# Substitutions in a minibinder against D-alanine-D-alanine ligase

The target is a protein annotated as D-alanine-D-alanine ligase, from the Bacteroidota/Chlorobiota group, and the sequence may be just one domain of it.

Target: MIRRLEQRDRSDLIEVINSIEIFKPEEKITAIELIDAALENKEKDEYSYSIFIYEYDNKAVGYHCVGKRYMTEGTFDLYWIVIDTKHQSKGIGKKLLRHAEEFVLERKGFLILAETSSQPGYEGTRKFYLKNNYEVLAEIKNFYKVNDNLIIFGKYLTK

The site spans an acidic helical stretch (E26 to E40), strand residues including Y79, W80 and E115, and loops bearing Y47, Y49, Y70, Y122 and D148. The binder has 63 residues and meets it with two helices and their connecting loop.

Starting binder: MYSREELEEMRKIARILRAGALRKLAKYFGSGASRYYSKQEIQAYRALAQKYRQEMIDLAAQM

In silico complex, binder last:
């Protein structure tokens, strides 16, 4: 079940974030700050981002973070999909992705973007988006450094 | 002295700016850009987010 983040989910999501060993300390701190800012902000306006959790067996075991890109009519950024290591490879990522797309449509959005790297370590991420009918809308060579490109995946949404 | 309506608009602006700083960090981490940033750059964006958070608190105290 996917639902909006609530205060009671905070400790579960900290466990989720801490389960991700490739997250650097600064990344974990930032992820927690994003959660706390979302909990503090009760407004649902187009400039705020939203966090939705995936609930399994009465625990939040994953979440996504999505927000409208400023100064656009209907473009949204999917910032993160994070799933507890113990619950990965169970289709939760696809369910969270579909929920984010539905949320974007509900908010009158028509384009959802996800940015990643061309490095081999991100091949799983790239395959995940391609498998879910995302397109490579842009690739900027050597954006991060030589042989590390910015890849912008996107999906134009229709009802 | 600001009216209640003016304070609410100022708080909304601070909220939007705080979210913008945090979303910038999220975008860099989500895309993998964090591999190439300095700790100073991250700390600067976090400090900016905290500045606007404090502004929201200060404005709420005037209401």
């Amino acid at each position: 079940m996917i639902r909006r983040l609530e205060q009671r989910d905070r400790s579960d999501l900290i466990e989720v974030i801490n389960s991700i060993e490739i997250f650097k300390p600064e990344e974990k701190i930032t992820a927690i700050e994003l959660i706390d800012a979302a909990l503090e902000n009760k407004e649902k306006d187009e400039y705020s981002y939203s966090i939705f959790i995936y609930e399994y067996d009465n625990k939040a075991v994953g979440y996504h973070c999505v927000g409208k890109r400023y100064m656009t009519e209907g473009t949204f950024d999917l910032y993160w999909i994070v799933i507890d290591t113990k619950h990965q490879s169970k289709g939760i990522g696809k369910k969270l992705l579909r929920h984010a797309e539905e949320f974007v449509l509900e908010r009158k959005g028509f384009l959802i973007l996800a940015e990643t790297s061309s490095q081999p370590g991100y091949e799983g991420t790239r395959k995940f988006y391609l498998k879910n009918n995302y397109e490579v809308l842009a690739e900027i060579k050597n954006f991060y450094k030589v042989n590390d490109n910015l890849i912008i995946f996107g999906k134009y949404l229709t009802k | 002295m600001y009216s209640r309506e003016e304070l609410e608009e100022m708080r909304k602006i601070a909220r939007i700016l705080r979210a913008g700083a945090l979303r910038k960090l999220a975008k860099y981490f989500g895309s993998g850009a964090s591999r190439y940033y300095s700790k100073q750059e991250i700390q600067a964006y976090r400090a900016l987010a905290q500045k606007y958070r404090q502004e929201m608190i200060d404005l709420a105290a005037q209401m």

All structures here are computed, and the outcomes are predictions drawn from their interfaces, with nothing measured. Each mutant is built from and compared with the working design, the best so far.

## R18E

Binder R18, in the first helix, rests on target A37 and forms a salt bridge with E40. What does reversing its charge do?

The mutant ranks worse and is dropped. E18 finds no lasting partner, although binder R15 gains a salt bridge to target E43. An acid is probably an unwelcome neighbor for E40.

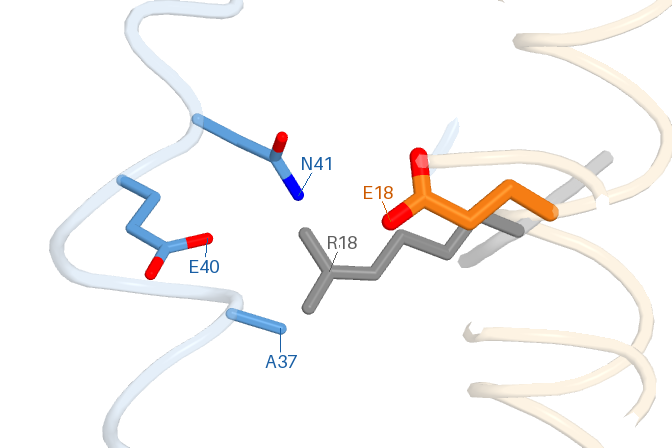
R18E near target A37, E40 and N41, with the old side chain gray, the new one orange and target residues blue. The close-ups each come from a single predicted structure, whose polar contacts are dashed; the text counts only contacts that most of the models share.

## R23K

Binder R23, in the first helix, lies against target Y49, Y70 and Y79, hydrogen bonding to Y79 and the backbone of Y47 and K68. How does lysine compare?

It ranks better, and this mutant becomes the working design. K23 keeps the backbone bonds and sits against target S48, Y49 and Y79. Its compact ammonium tip may fit among the backbone carbonyls more easily than arginine's broad one.

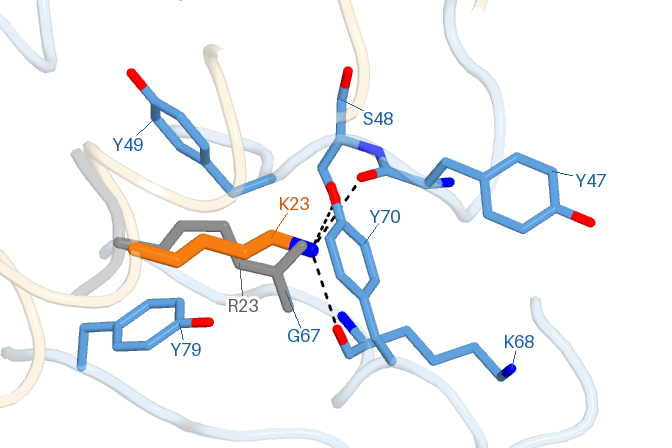
R23K among target Y47, S48, Y49, K68, Y70 and Y79.

## K23M

Binder K23 now bonds to the backbone of target Y47 and K68. What happens with methionine, similar in length but uncharged?

The result ranks far worse, so lysine stays. M23 touches target Y47 and Y79 but cannot donate hydrogen bonds, and binder I16 loses its backbone bond to target Y70. Nonpolar contact alone seems insufficient in this pocket.

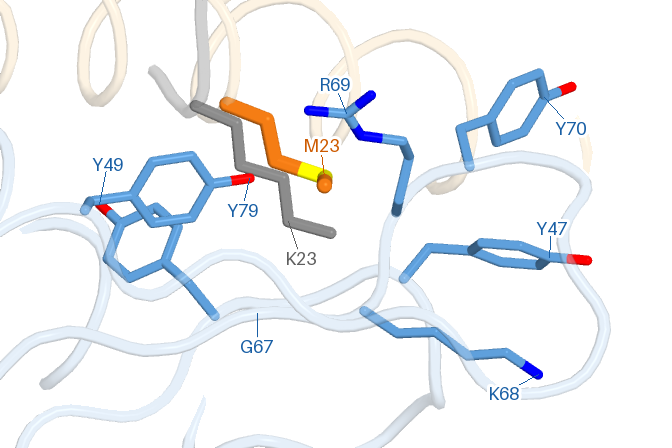
K23M among target Y47, Y49, K68, Y70 and Y79.

## A19F and F29G

In the binder's first helix, A19 only grazes target Y47, S48 and Y70, while F29 lies against target E26, E27, T30 and W80. What comes of adding one ring and removing another?

Together the substitutions rank better, and both enter the working design. F19 settles against target N41, S48 and Y49, while G29 keeps only faint contact. The new ring may fill spare room and glycine may ease the turn into the loop, but neither is tested alone.

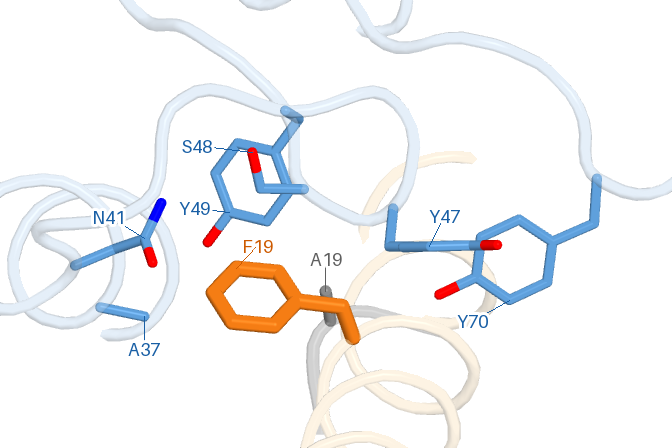
A19F beside target N41, Y47, S48 and Y49.

## A26G and S31A

Binder A26, in the first helix, nestles against target L34 and Y79, with a backbone bond to W80. The binder's loop residue S31 brushes target E115 and T116. What if both are trimmed?

This mutant ranks far worse and is discarded, as the prediction cannot place it reliably. Glycine could loosen the helix and leave a hydrophobic gap, though S31A may share the responsibility.

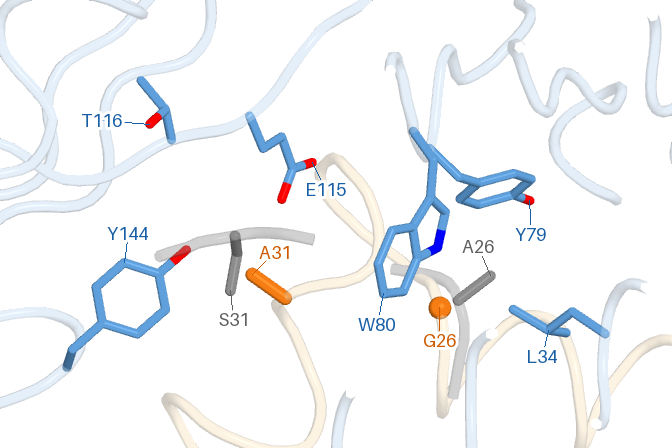
A26G and S31A overlaid on the earlier pose, near target L34, Y79, W80 and E115.

## G20A

Binder G20, in the first helix, makes a backbone hydrogen bond to target Y70. What does a methyl group change?

The ranking is about the same, and glycine remains. A20 leans on Y70, while binder G32 loses a backbone bond to target Y122. The small added contact brings no clear net benefit.

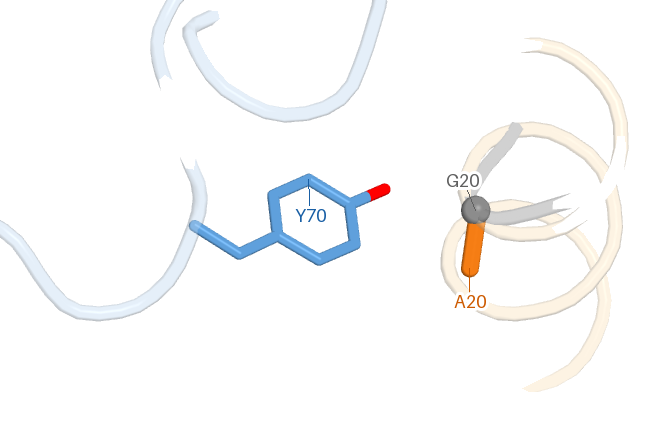
G20A beside target Y70.

## R18N

Binder R18 still pairs with target E40. How does the short, neutral asparagine fare there?

It ranks far worse and is rejected, with no dependable pose to inspect. Asparagine cannot form the salt bridge, but the contacts do not explain so large a drop.

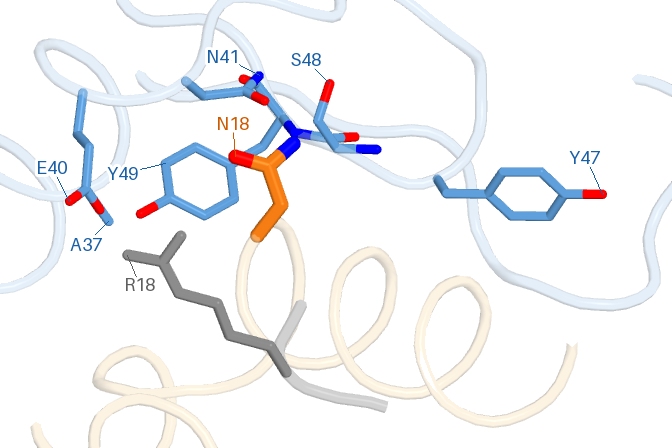
R18N overlaid on the earlier pose, near target A37, E40 and N41.

## R35E

In the binder's loop, R35 hydrogen bonds to target Y122. What follows from swapping it for an acid?

The mutant ranks better and takes over as the working design. E35 only skims the target, including K24 and K145, but binder S34 gains a hydrogen bond to target D148 and binder Y37 meets target E26. The gain may come from a resettled loop, or from negative charge near those lysines.

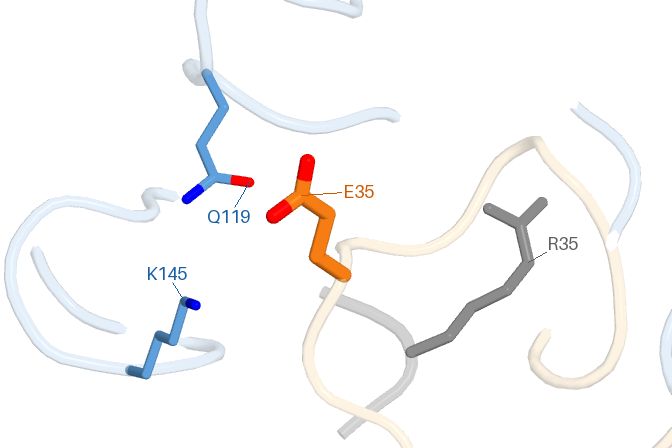
R35E near target Q119 and K145, with the old binder overlaid on the new pose.

## R18Y

The salt bridge to target E40 is binder R18's one steady contact. What does tyrosine do in its place?

The two designs rank about level, and arginine is kept. Y18 hardly reaches target A37 and E40, while binder K23 gains contact with target Y49. The salt bridge therefore appears dispensable with some replacements.

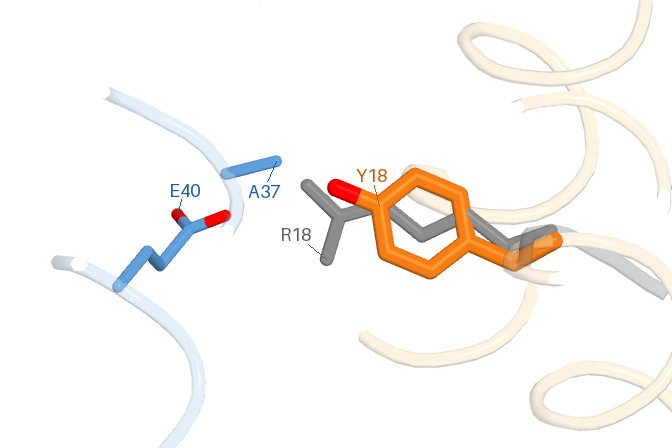
R18Y beside target A37 and E40.

## S34A

Binder S34, in the loop, touches target Y144 and hydrogen bonds to D148. What is the effect of removing its hydroxyl?

The design ranks worse, so serine stays. A34 lies against target E27 instead, binder Y36 takes up the bond to D148, and binder Y37 leaves target E26. The hydroxyl probably helps hold the loop in a favorable arrangement.

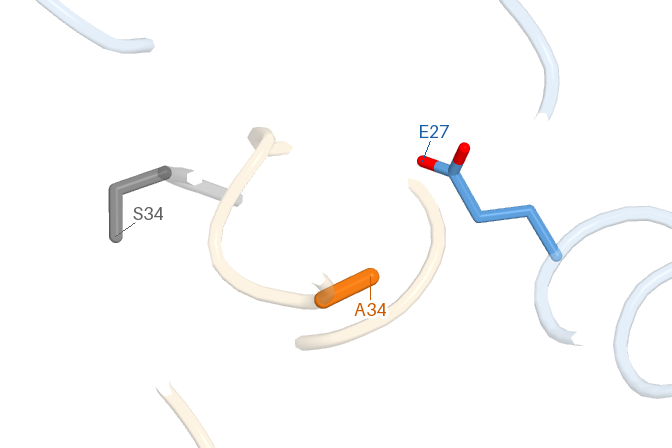
S34A near target E27, with the old binder overlaid on the new pose.

## G30E

Binder G30 begins the loop, in faint contact with target E27 and W80. What happens when it becomes glutamate?

This one ranks far worse and is set aside. The binder shifts, E30 makes a backbone bond to target Y122, and binder R15, I16 and F19 lose their links to target E43, Y70 and N41, respectively. The turn may need glycine's size or flexibility, and nearby E27 may repel an acid.

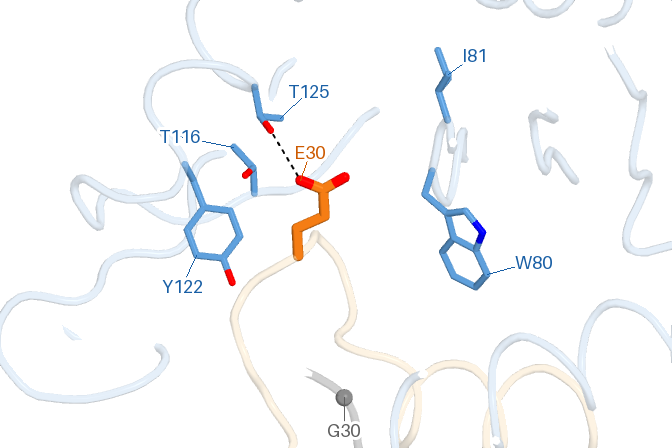
G30E near target W80, T116 and Y122, with the old binder overlaid on the new pose.

## R18K

Binder R18 offers a positive charge to target E40. How does lysine, with the same charge, compare?

Lysine ranks far worse, yields no trustworthy pose and is not kept. Since neutral tyrosine is tolerated, charge alone cannot account for this position. A large, flat group may matter, but the contacts leave that unresolved.

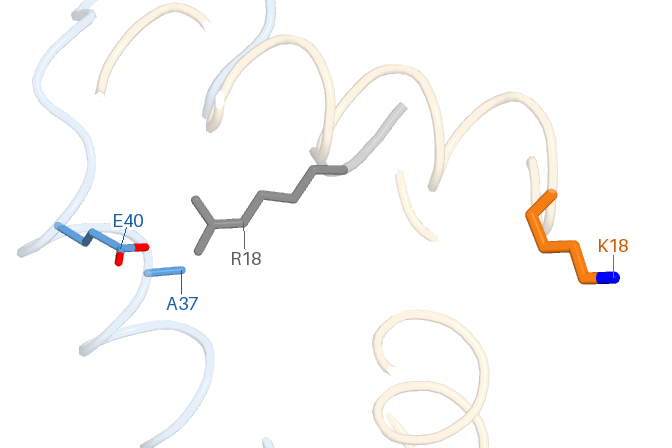
R18K overlaid on the earlier pose, near target A37 and E40.

## G20V

The backbone of binder G20 bonds to target Y70. What does a branched valine do here?

The ranking hardly moves, and the working design is unchanged. V20 keeps the bond and presses on Y70, but binder I16 loses hold of that tyrosine and binder R15 loses its salt bridge to target E43. Gains and losses may cancel.

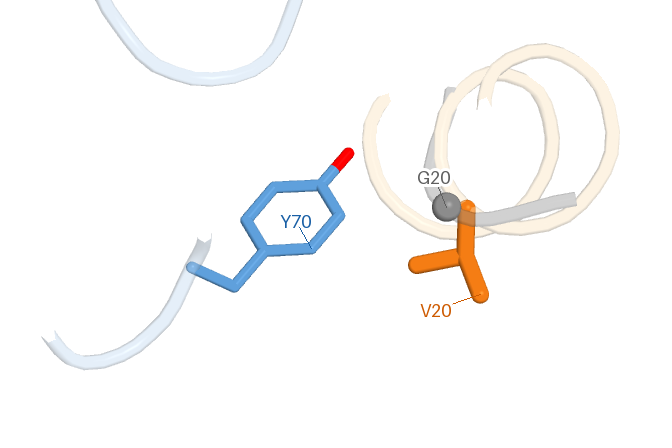
G20V beside target Y70.

## K12N and R53Q

Binder K12, in the first helix, lies on target Y47, and binder R53, in the second, forms a salt bridge with target E40. What if both become neutral amides?

The pair ranks far worse, and neither is retained. N12 has no steady contact, Q53 scarcely reaches E40, and binder I16 and G20 lose their bonds to target Y70. Less positive charge likely suits this acidic surface poorly, though the two effects cannot be separated.

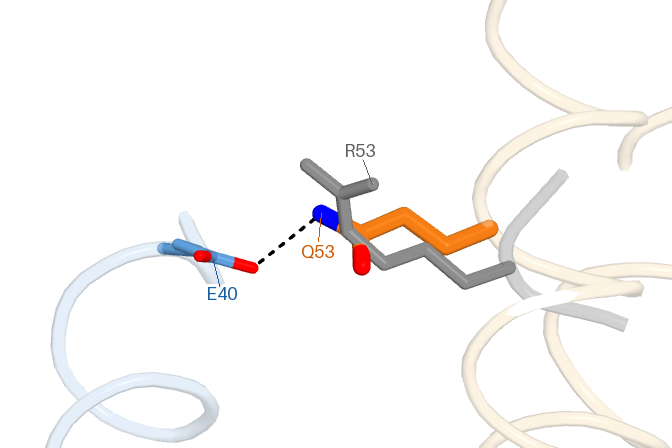
R53Q beside target E40.

## S31H and K39N

The binder's loop residue S31 now sits lightly by target F23, E27 and Y122, while binder K39, in the second helix, has no steady partner. How do histidine and asparagine fare?

They rank worse and are dropped. H31 bonds to the backbone of target I22 and touches F23 and Y122, and N39 grazes target E26. Binder S34, however, loses target Y144 and D148, so the new contacts may come at the cost of the loop's fit.

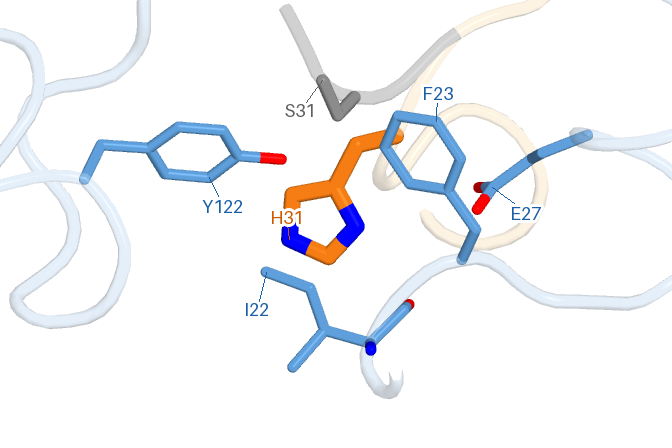
S31H among target I22, F23, E27 and Y122.

## K23H and G29N

Binder K23 bonds to the backbone of target Y47, S48 and K68, and binder G29 just brushes target E27 and T30. What do these two polar substitutions bring?

The mutant ranks far worse, leaving the working design in place. H23 bonds to target Y79 but keeps only Y47 among its backbone partners. N29 adds contacts with target E27, T30 and W80, while binder A26 loses its bond to W80. Histidine may lack lysine's reach and charge, although N29 could also contribute.

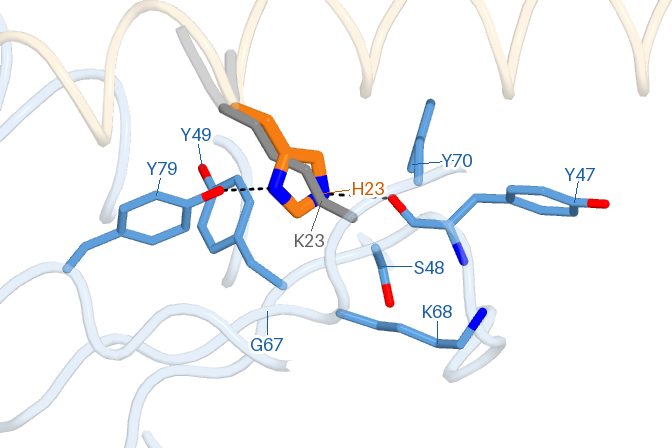
K23H among target Y47, Y49, K68, Y70 and Y79.

## K23G

Besides its backbone partners, binder K23 lies along target Y70 and Y79. What happens without any side chain?

Glycine ranks far worse and is rejected. G23 retains only a trace of contact with Y79, and binder G20 loses its bond to target Y70. This single substitution supports the idea that lysine anchors the helix.

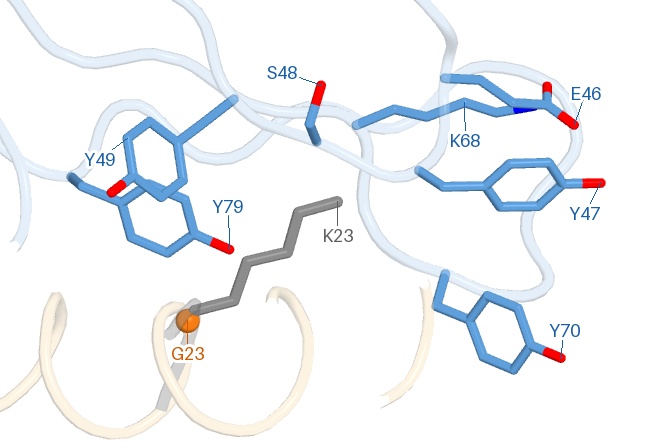
K23G among target Y47, S48, K68, Y70 and Y79.

## K23M and A33I

Binder K23 occupies its tyrosine-lined pocket, while A33 in the binder's loop is in slight contact with target Y122. How does making both more hydrophobic turn out?

The combination ranks far worse and is not adopted. The binder moves, with M23 against target L34 and Y79 and I33 making a backbone bond to target E27. Losing lysine's bonds is a likely cause, given the earlier K23M result, so little can be said about I33.

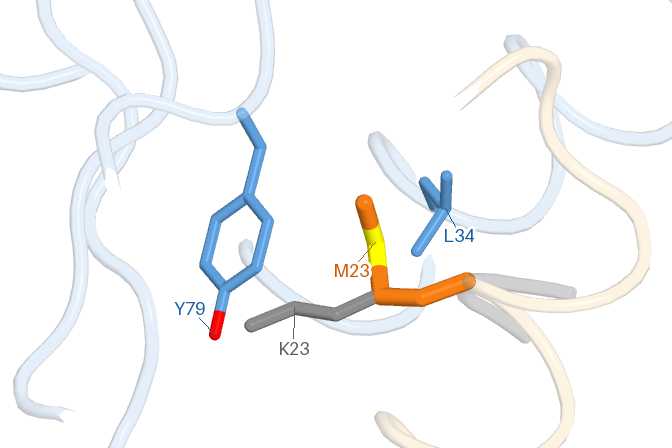
K23M near target L34 and Y79, with the old binder overlaid on the new pose.

## What the predictions favor

The best design carries A19F, R23K, F29G and R35E. It ranks far better than the start, with a confidently predicted interface.

Final binder: MYSREELEEMRKIARILRFGALKKLAKYGGSGASEYYSKQEIQAYRALAQKYRQEMIDLAAQM

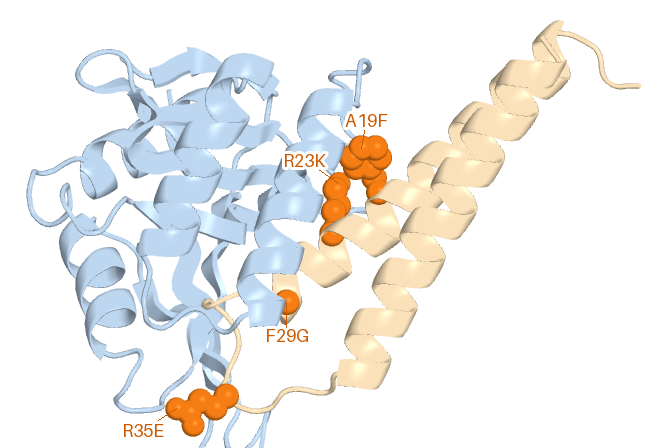
The final complex, with the target pale blue, the binder pale orange and side chains that differ from the start as orange spheres.

The predictions favor a first helix that fits the target's tyrosines closely. The clearest preference is for lysine at binder position 23, donating hydrogen bonds to the backbone of target Y47, S48 and K68. Around it, binder I16, F19, L22 and A26 supply nonpolar contact with target L34, Y47, Y49, Y70 and Y79, though F19 is only tested alongside G29. Position 20 accepts glycine, alanine or valine.

Along the acidic edge, binder R15 pairs with target E43 and D45, R18 and R53 with E40, K27 with E115, and R46 with E33. Position 18 suits arginine or tyrosine. In the binder's loop, the models favor glycine at 30, serine at 34 to bond with target D148, and glutamate over arginine at 35.

The changes to avoid are methionine or glycine at 23, glutamate, asparagine or lysine at 18, glutamate at 30 and alanine at 34. The pairs A26G with S31A, K12N with R53Q, S31H with K39N, and K23H with G29N are also disfavored, as is any gain in local contact that the models suggest comes at the cost of the lysine anchor.